# Fitting an antibody Fv to the epsilon subunit of ATP synthase

The target is the epsilon subunit of the F1 portion of ATP synthase, from an unclassified Veillonella.

Target sequence: MSEGKTMHLDVITPDKKAFSGEVKFVVVRTELGELGILPRHADLVAALEIAPLRIDLPDGTRQFMANFGGFMEIKNNVITIVTPNCELPDESTKTVPNALKHVRKNV

Starting Fv: VH: QVQLVQSGGGLVQPGGSLRVSCAASGFTFNFFGMDWVRQAPGKGFEWVGRSRSKAKDYTTEYAASVRGRFTISRHTSEDLLYLELNTVKTEDTAVYFCARNDYRISEDGKVVTYLDIWGQGTMVTVSS VL: DIQMTQSPSSVSASVGDRVIITCRASQGISKFLAWYQQKPGRAPRLLIYDASSLFSGVPSRFSGRGSGTEFTLTINSLQPEDFATYYCQQDLSLPWTFGGGTKVEIK

Structure prediction before any mutation:
Amino acid sequence: MSEGKTMHLDVITPDKKAFSGEVKFVVVRTELGELGILPRHADLVAALEIAPLRIDLPDGTRQFMANFGGFMEIKNNVITIVTPNCELPDESTKTVPNALKHVRKNV
Amino acid sequence: QVQLVQSGGGLVQPGGSLRVSCAASGFTFNFFGMDWVRQAPGKGFEWVGRSRSKAKDYTTEYAASVRGRFTISRHTSEDLLYLELNTVKTEDTAVYFCARNDYRISEDGKVVTYLDIWGQGTMVTVSS
Amino acid sequence: DIQMTQSPSSVSASVGDRVIITCRASQGISKFLAWYQQKPGRAPRLLIYDASSLFSGVPSRFSGRGSGTEFTLTINSLQPEDFATYYCQQDLSLPWTFGGGTKVEIK
Repeated sequence: MSEGKTMHLDVITPDKKAFSGEVKFVVVRTELGELGILPRHADLVAALEIAPLRIDLPDGTRQFMANFGGFMEIKNNVITIVTPNCELPDESTKTVPNALKHVRKNV
Repeated sequence: QVQLVQSGGGLVQPGGSLRVSCAASGFTFNFFGMDWVRQAPGKGFEWVGRSRSKAKDYTTEYAASVRGRFTISRHTSEDLLYLELNTVKTEDTAVYFCARNDYRISEDGKVVTYLDIWGQGTMVTVSS
Repeated sequence: DIQMTQSPSSVSASVGDRVIITCRASQGISKFLAWYQQKPGRAPRLLIYDASSLFSGVPSRFSGRGSGTEFTLTINSLQPEDFATYYCQQDLSLPWTFGGGTKVEIK
């Protein structure tokens, strides 16, 4: 159970890879609904809506990004999200993207 | 298992240089901001500077008291944070802590930050 | 820079006492305030963030209040392990600044 508990996530924007790393759970909003992704999920391709992208890290920390559309591929335990834009909370300006204003990071 | 383990430090003469290191384990190091905070003997804390997360290209910021003399950097593939102290002064004598900067989103929709994981501290003594 | 002023600088108290520590900011900082506990020779431990939110694993006898320029940390029924120095810290803007500390010691 604990041994096979990760998958690889890449979130790619036109100017950079906004996230790359091992994760244990991902929640995205597709055009057909919200999808929770655990390791070894079946292969698929889905179009994404503008919505929160939730990422659970192996250490139990939960991260959120505002995802601005694009598409997702799951293949061979690798999630690839290609998106026109992805925005994160900014600790210096204290600002949160609108899509994330009602999301609680650790609850 | 989440921890920051520091090394380096010691005695240095005024005008000298020294490096303090901070090794991260048990978390995804590059996704967090990392701060250096110092505590002079018997005193409170002074923020020294930080390295921002990968999302902000690891950019650095420094307190005015150390800007131009201290350098913060990361070895991102080895999960190491560094503080290089150059042209040191006696007032730089302190215990130096590295700390992980984490955040929450408040009910007001604002980013609240805090230092949730601290290294054990490294003593730097600047003395003639 | 935002100046943080703590009072009292020290307090003598007995196990079971209620202890109240005050922190004042030189300008309005909304709720951007954290409280830390430090024992001699040790790194600080985060207790409270966002002025009043209890950090994970921190006993419920600790509570925080305040907004704007005046904040309090309350220890309701002091325990032997609570004898330490307490520091506030503002996270509104760089440089992060700390109060001068309040030492809580055995009467």

The site spans a strand from Lys16 to Glu22, the strands and loop between Leu57 and Phe64, and a mostly looped region from Leu88 to Asn106. Binder residues are labelled VH or VL throughout, and unlabelled residues belong to the target. Numbering is sequential along each chain and follows no antibody scheme. All structures and effects on binding are computed, so they are plausible guesses rather than measurements.

## CDR-H3 and CDR-L3 at Asp59 and Lys94

Round 1 tests VH Arg100→Phe, replacing a CDR-H3 arginine that forms a salt bridge with Asp59. Predicted affinity after the mutation is greatly reduced, and the starting design remains the incumbent, the best design so far. The mutant cannot be placed reliably on the target. A phenyl ring cannot pair with a carboxylate, so the Fv has probably lost an anchor.

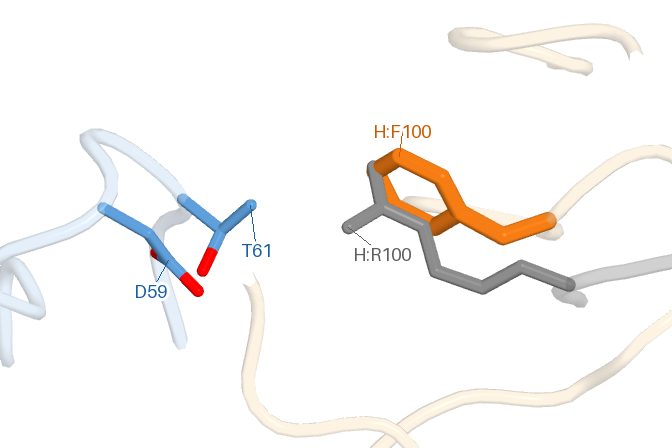
VH Arg100→Phe beside Asp59 and Thr61, with the old side chain gray, the new one orange and target residues blue. The close-ups each come from a single predicted structure, whose polar contacts are dashed; the text follows the consensus of the predictions, so the two can differ.

Round 2 combines VH Arg100→Tyr/VL Asp91→Glu. The arginine pairs with Asp59, while the CDR-L3 aspartate holds Lys94 through a salt bridge and a backbone hydrogen bond. This binder is expected to show a large loss in affinity relative to the incumbent. No dependable bound structure emerges. Glutamate keeps the negative charge, and removing the arginine could suffice to explain the loss, so the VL mutation cannot be judged separately.

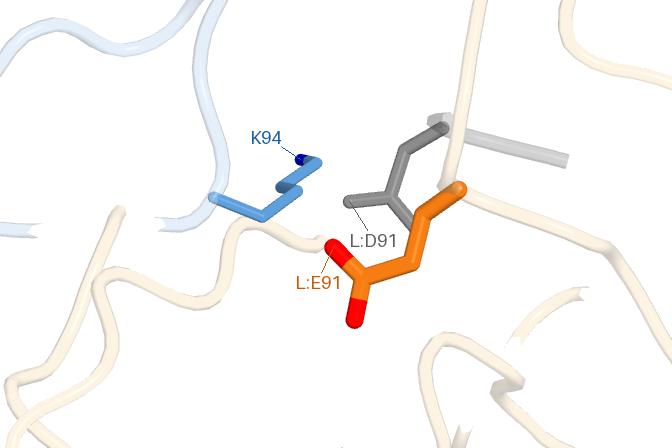
VL Asp91→Glu beside target Lys94.

## CDR-H2 and CDR-H3 around Leu88 to Val96

Round 3 introduces VH Ala55→Pro/Asp102→Asn. The CDR-H2 alanine rests on Leu88 and makes a backbone hydrogen bond to Lys16, and the CDR-H3 aspartate pairs with Lys105. The model estimates that these mutations boost binding, and the variant becomes the incumbent.

VH Pro55 keeps the alanine's contacts, and VH Asn102 hydrogen-bonds to Gln63. In addition, VH Asp57 gains a salt bridge with Lys16 and VH Tyr103 settles against Gln63. Proline may stiffen its loop in a useful shape, and the amide may suit its neutral partner, but their contributions cannot be separated.

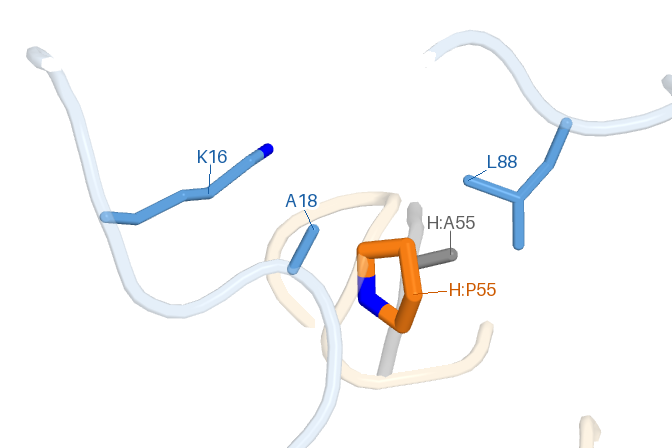
VH Ala55→Pro with target Lys16, Ala18 and Leu88.

Round 4 makes VH Arg52→Gly/Lys110→Ser. The CDR-H2 arginine forms salt bridges with Asp90 and Glu91, whereas the CDR-H3 lysine only grazes Lys94 and Val96. Computationally, this binder compares very unfavorably with the incumbent. Its position on the target is too uncertain to assign contacts. The likelier cause is the missing arginine, since glycine offers the acidic loop no countercharge and loosens the backbone.

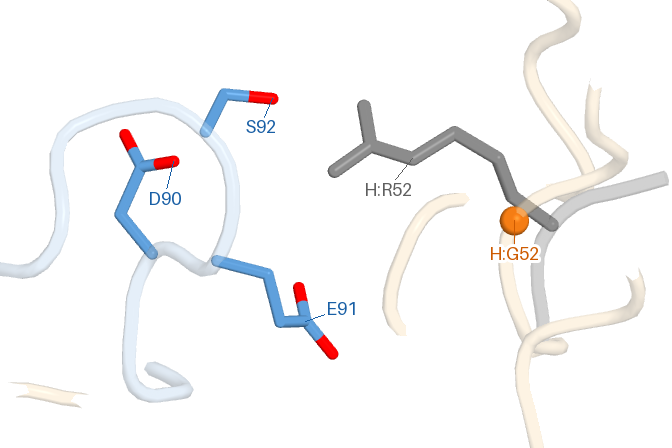
VH Arg52→Gly facing target Asp90, Glu91 and Ser92.

## CDR-H1 and the surface around Phe19

Round 5 tests VH Thr28→Glu in CDR-H1, where threonine lightly brushes Leu57 and the strand from Phe19 to Glu22. On this prediction, the mutation would make binding weaker. VH Glu28 lies against Gly21 and hydrogen-bonds to the Glu22 backbone, but VH Phe31 leaves Gln63 and Leu88, and VH Asn102 loses its bond to Gln63. The larger side chain may shift the Fv at a cost that new CDR-H3 contacts with Phe64 do not repay.

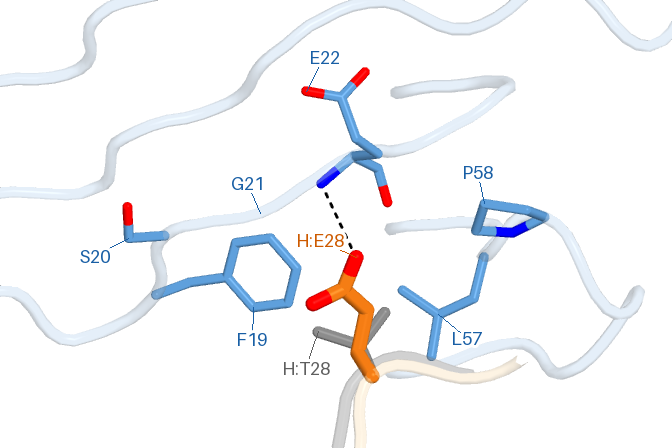
VH Thr28→Glu beside target Phe19 to Glu22, Leu57 and Pro58.

Round 6 makes VH Phe31→Leu, replacing a CDR-H1 ring that sits against Phe19, Gln63 and Leu88. Predicted affinity is essentially unchanged, and the incumbent stays. Leucine contacts Phe19 and Leu57, and VH Tyr103 bonds to the Phe64 backbone, while the Lys16 salt bridge and hydrogen bonds to Gln63 disappear. In this setting, gains and losses appear to cancel.

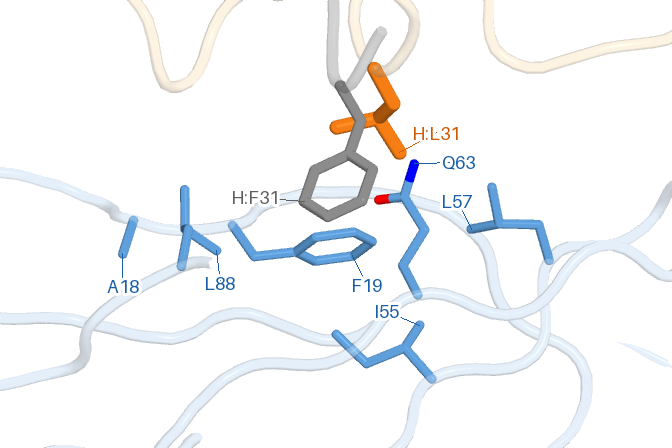
VH Phe31→Leu among target Phe19, Leu57, Gln63 and Leu88.

Round 7 combines VH Phe31→Leu/Tyr103→Leu. The phenylalanine touches Phe19, Gln63 and Leu88, and the CDR-H3 tyrosine lies against Gln63 and Pro89, hydrogen-bonding to the former. The binder is expected to lose affinity relative to the incumbent. VH Leu31 again meets Phe19 and Leu57, but VH Leu103 hardly reaches Pro89 and Glu91, and the bond between the backbones of VH Val111 and target Lys94 is lost. Since VH Phe31→Leu alone is neutral here, losing the tyrosine's reach and hydroxyl is the probable cause.

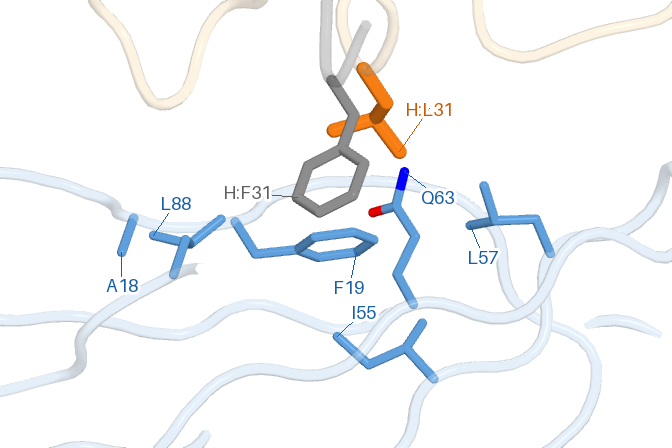
VH Phe31→Leu with target Ala18, Phe19, Ile55, Leu57, Gln63 and Leu88.

Round 8 introduces VH Thr28→Asn/VL Asp91→Ser. The threonine skims the strand around Gly21, and the aspartate pairs with Lys94. The model estimates that the mutations diminish binding. VH Asn28 bonds to the Ser20 backbone, but the same Gln63 and Leu88 contacts vanish as in round 5. VL Ser91 keeps the backbone hydrogen bond to Lys94 without the salt bridge. Either change could be responsible.

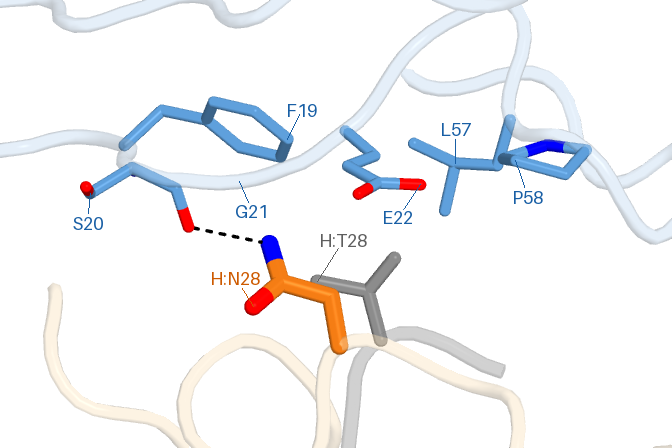
VH Thr28→Asn near target Phe19 to Glu22, Leu57 and Pro58.

Round 9 tests VH Phe31→Tyr/Lys56→Tyr. The phenylalanine rests on Phe19, Gln63 and Leu88, and the CDR-H2 lysine pairs with Asp90. Computationally, the variant binds comparably to the incumbent, and it is not kept. VH Tyr31 stays on Phe19 and bonds to the Ser20 backbone, while VH Tyr56 bonds to the Pro89 backbone. These and other new contacts may offset the lost salt bridges to Asp90 and Lys16.

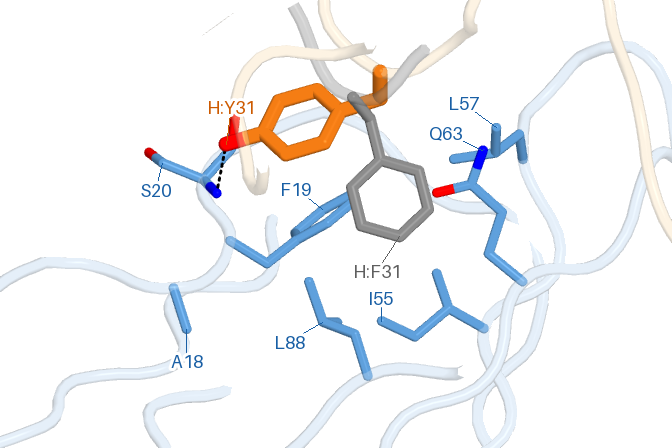
VH Phe31→Tyr among target Phe19, Ser20, Gln63 and Leu88.

## CDR-H2 near Lys17 and the tip of CDR-H3

Round 10 makes VH Lys54→Gln/Arg104→Thr. The CDR-H2 lysine has only glancing contact with Lys16 and Lys17, as does the CDR-H3 arginine with Val107. On this prediction, binding would be about the same, so the incumbent stands. VH Gln54 merely brushes Lys17 and Ser20, and VH Thr104 brushes Lys105. Exchanging one marginal contact for another presumably changes little.

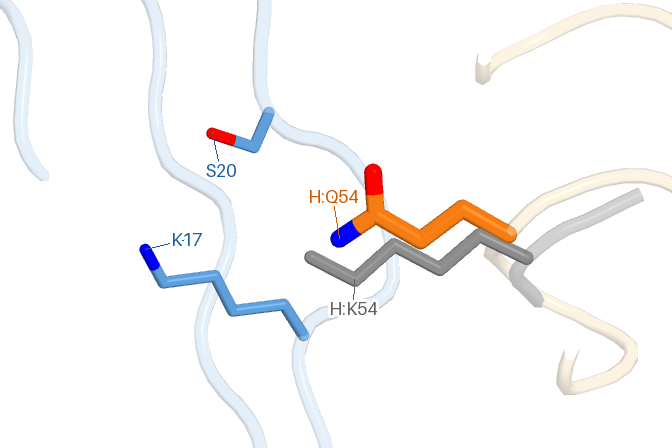
VH Lys54→Gln beside target Lys17 and Ser20.

Round 11 combines VH Lys54→Gln/Gly109→Asp. The lysine sits loosely by Lys16 and Lys17, and the CDR-H3 glycine by Lys94 and Val96. Predicted affinity is improved, and both mutations pass into the incumbent.

VH Gln54 now hydrogen-bonds to the Lys17 backbone, while VH Asp109 lies against Lys101 and forms a salt bridge with Lys105. Both mutations make the binder less positive near target lysines. Comparison with round 10 points toward the aspartate, although neither mutation is tested alone.

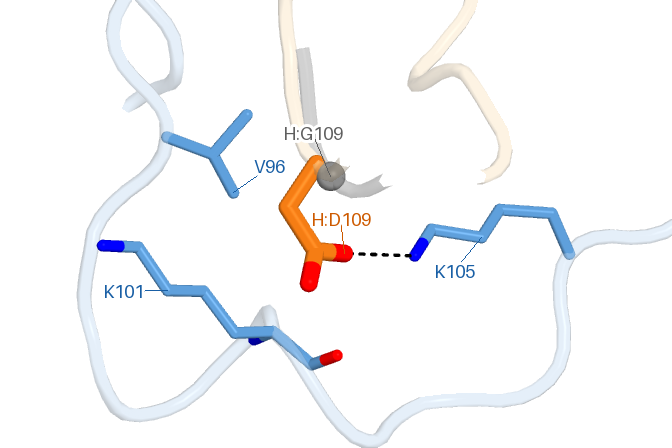
VH Gly109→Asp with target Val96, Lys101 and Lys105.

Round 12 introduces VH Pro55→Val/Ile105→Phe. The proline touches Leu88 and makes a backbone bond to Lys16, and the CDR-H3 isoleucine fits against Pro89, Val96 and Lys105. The binder is expected to show a large loss in affinity relative to the incumbent.

Valine preserves the proline's contacts, and VH Phe105 reaches Phe64 and Leu100 while leaving Lys105. Elsewhere, VH Phe31 leaves Leu88 and VH Gln54 moves its bond from Lys17 to Ser20. These contacts do not explain so large a loss, though a looser CDR-H2 or a crowded CDR-H3 might.

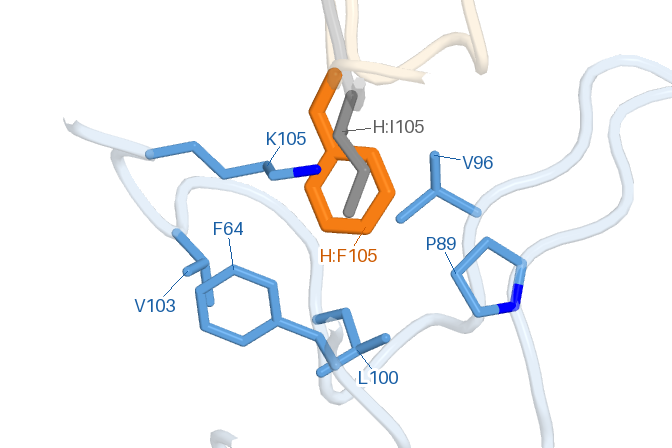
VH Ile105→Phe among target Phe64, Pro89, Val96, Leu100 and Lys105.

## CDR-H1 and CDR-H2 along the Lys16 to Glu22 strand

Round 13 applies VH Phe31→Leu to the present incumbent, in which the ring contacts Phe19, Leu57, Gln63 and Leu88. The model estimates that the mutation greatly boosts binding, and it is carried forward.

VH Leu31 nestles against Phe19, Gly21 and Leu57. Hydrogen bonds to Gln63 are lost, but VH Thr28 now rests on Glu22, VH Asn30 bonds to the Ser20 backbone and VH Gln54 meets Phe19. The smaller side chain seems to let both loops settle onto the strand. The same mutation is neutral in round 6, so its benefit apparently depends on VH Gln54, VH Asp109 or both.

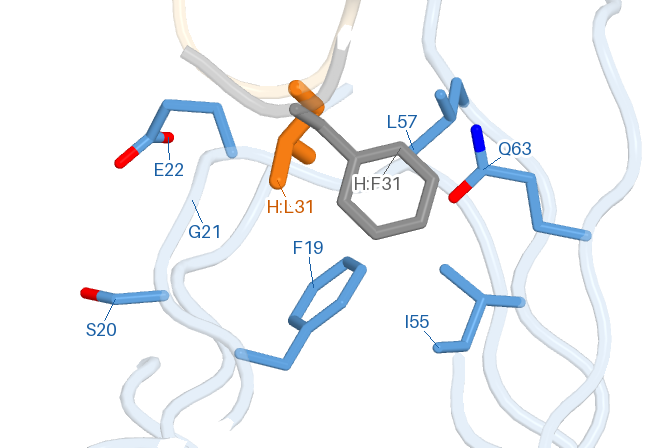
VH Phe31→Leu with target Phe19 to Glu22, Leu57 and Gln63.

Round 14 tests VH Pro55→Glu. The proline now lies against Phe19 as well as Leu88, with its backbone bonded to Lys16. Computationally, this binder compares unfavorably with the incumbent. Glutamate retains Lys16 and Leu88 but loses Phe19, and CDR-H1 gives up its bonds to Ser20 and Glu22. A flexible, charged residue probably suits this hydrophobic spot less well than a rigid ring.

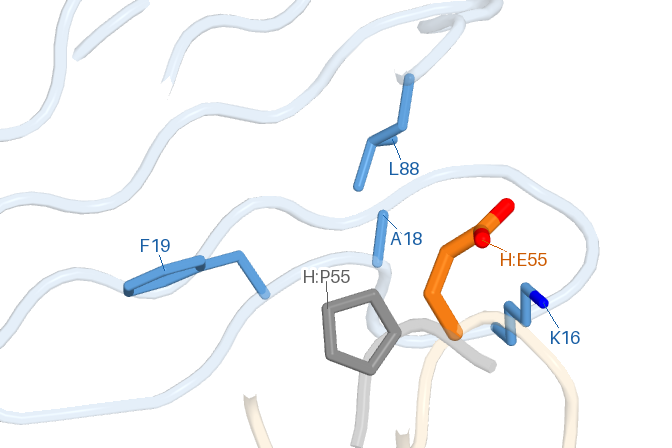
VH Pro55→Glu beside target Lys16, Ala18, Phe19 and Leu88.

Round 15 makes VH Thr28→Tyr. The threonine rests on Gly21 and Glu22 and hydrogen-bonds to the latter's backbone. On this prediction, binding would be much weaker. Tyrosine keeps those contacts and adds Pro58, yet VH Asn30 loses its bond to Ser20, VH Leu31 leaves Gly21 and VH Gln54 leaves Phe19. Like glutamate and asparagine before it, the larger residue seems to gain local contact at its neighbors' expense.

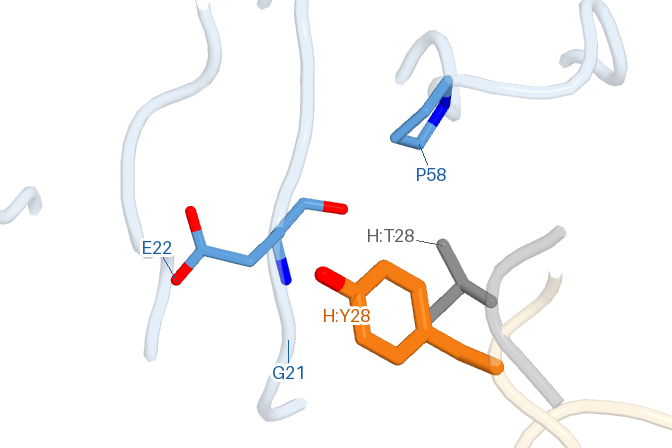
VH Thr28→Tyr with target Gly21, Glu22 and Pro58.

Round 16 introduces VH Gln54→Val. The glutamine hydrogen-bonds to the backbones of Lys17 and Ser20 and lies over Phe19 and Ser20. Predicted affinity is sharply reduced. Valine makes no lasting contact with the target, and the CDR-H1 bonds to Ser20 and Glu22 also disappear. A short, nonpolar side chain apparently cannot supply the link to the strand that helps hold both loops in place.

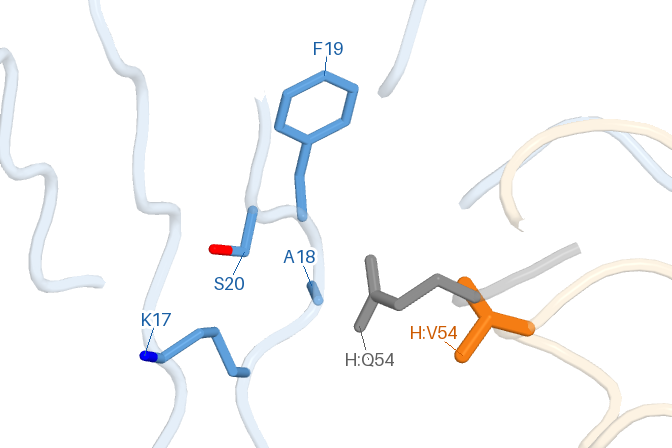
VH Gln54→Val facing target Lys17, Ala18, Phe19 and Ser20.

Round 17 tests VH Gly26→Arg at a CDR-H1 position that just grazes Asp59. The binder is expected to roughly match the incumbent in affinity, and the mutation is not kept. Arginine also makes only faint contact with Asp59, with no salt bridge. The position is probably too peripheral for the added charge to matter.

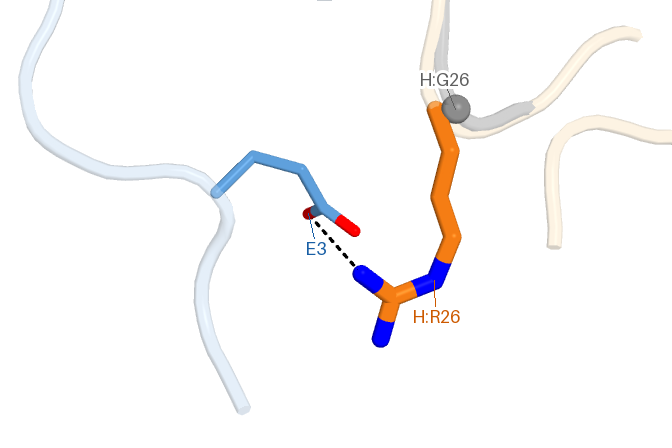
VH Gly26→Arg shown with target Glu3.

## The whole interface

The best design is the one from round 13, carrying VH Phe31→Leu/Lys54→Gln/Ala55→Pro/Asp102→Asn/Gly109→Asp. It is predicted to bind far better than the starting Fv, and its interface is modelled with confidence.

Final Fv: VH: QVQLVQSGGGLVQPGGSLRVSCAASGFTFNLFGMDWVRQAPGKGFEWVGRSRSQPKDYTTEYAASVRGRFTISRHTSEDLLYLELNTVKTEDTAVYFCARNNYRISEDDKVVTYLDIWGQGTMVTVSS VL: DIQMTQSPSSVSASVGDRVIITCRASQGISKFLAWYQQKPGRAPRLLIYDASSLFSGVPSRFSGRGSGTEFTLTINSLQPEDFATYYCQQDLSLPWTFGGGTKVEIK

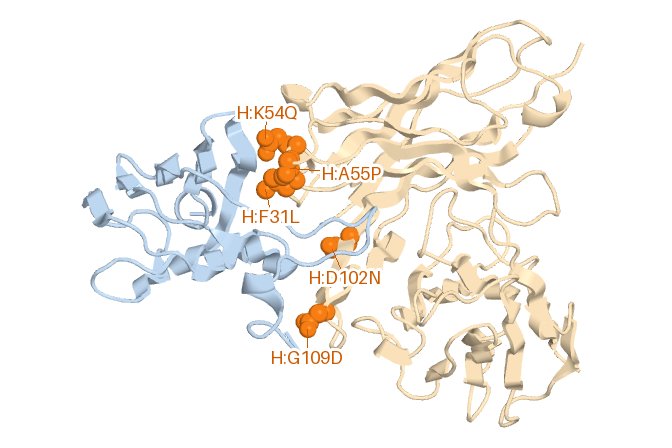
The final complex, with the target pale blue, the binder pale orange and side chains that differ from the start as orange spheres.

Along the Lys16 to Glu22 strand, the predictions favor a close fit with hydrogen bonds to the target backbone. That means a small polar residue such as VH Thr28, a moderately sized hydrophobic one such as VH Leu31, a long amide such as VH Gln54 and a rigid ring such as VH Pro55. These positions appear to work together, so a mutation that is neutral in one background can be worth retesting in another.

Elsewhere, the predictions favor complementary charge: VH Arg100 against Asp59, VH Arg52 against Asp90 and Glu91, VH Asp109 against Lys105 and, less certainly, VL Asp91 against Lys94. They also favor keeping the aromatic VH Tyr103 against Gln63 and Pro89.

The changes to avoid, on these predictions, are removing either arginine, enlarging VH Thr28, replacing VH Gln54 with a short nonpolar residue and putting an acid in place of VH Pro55. An extra contact is of little value if it draws neighboring residues off the strand.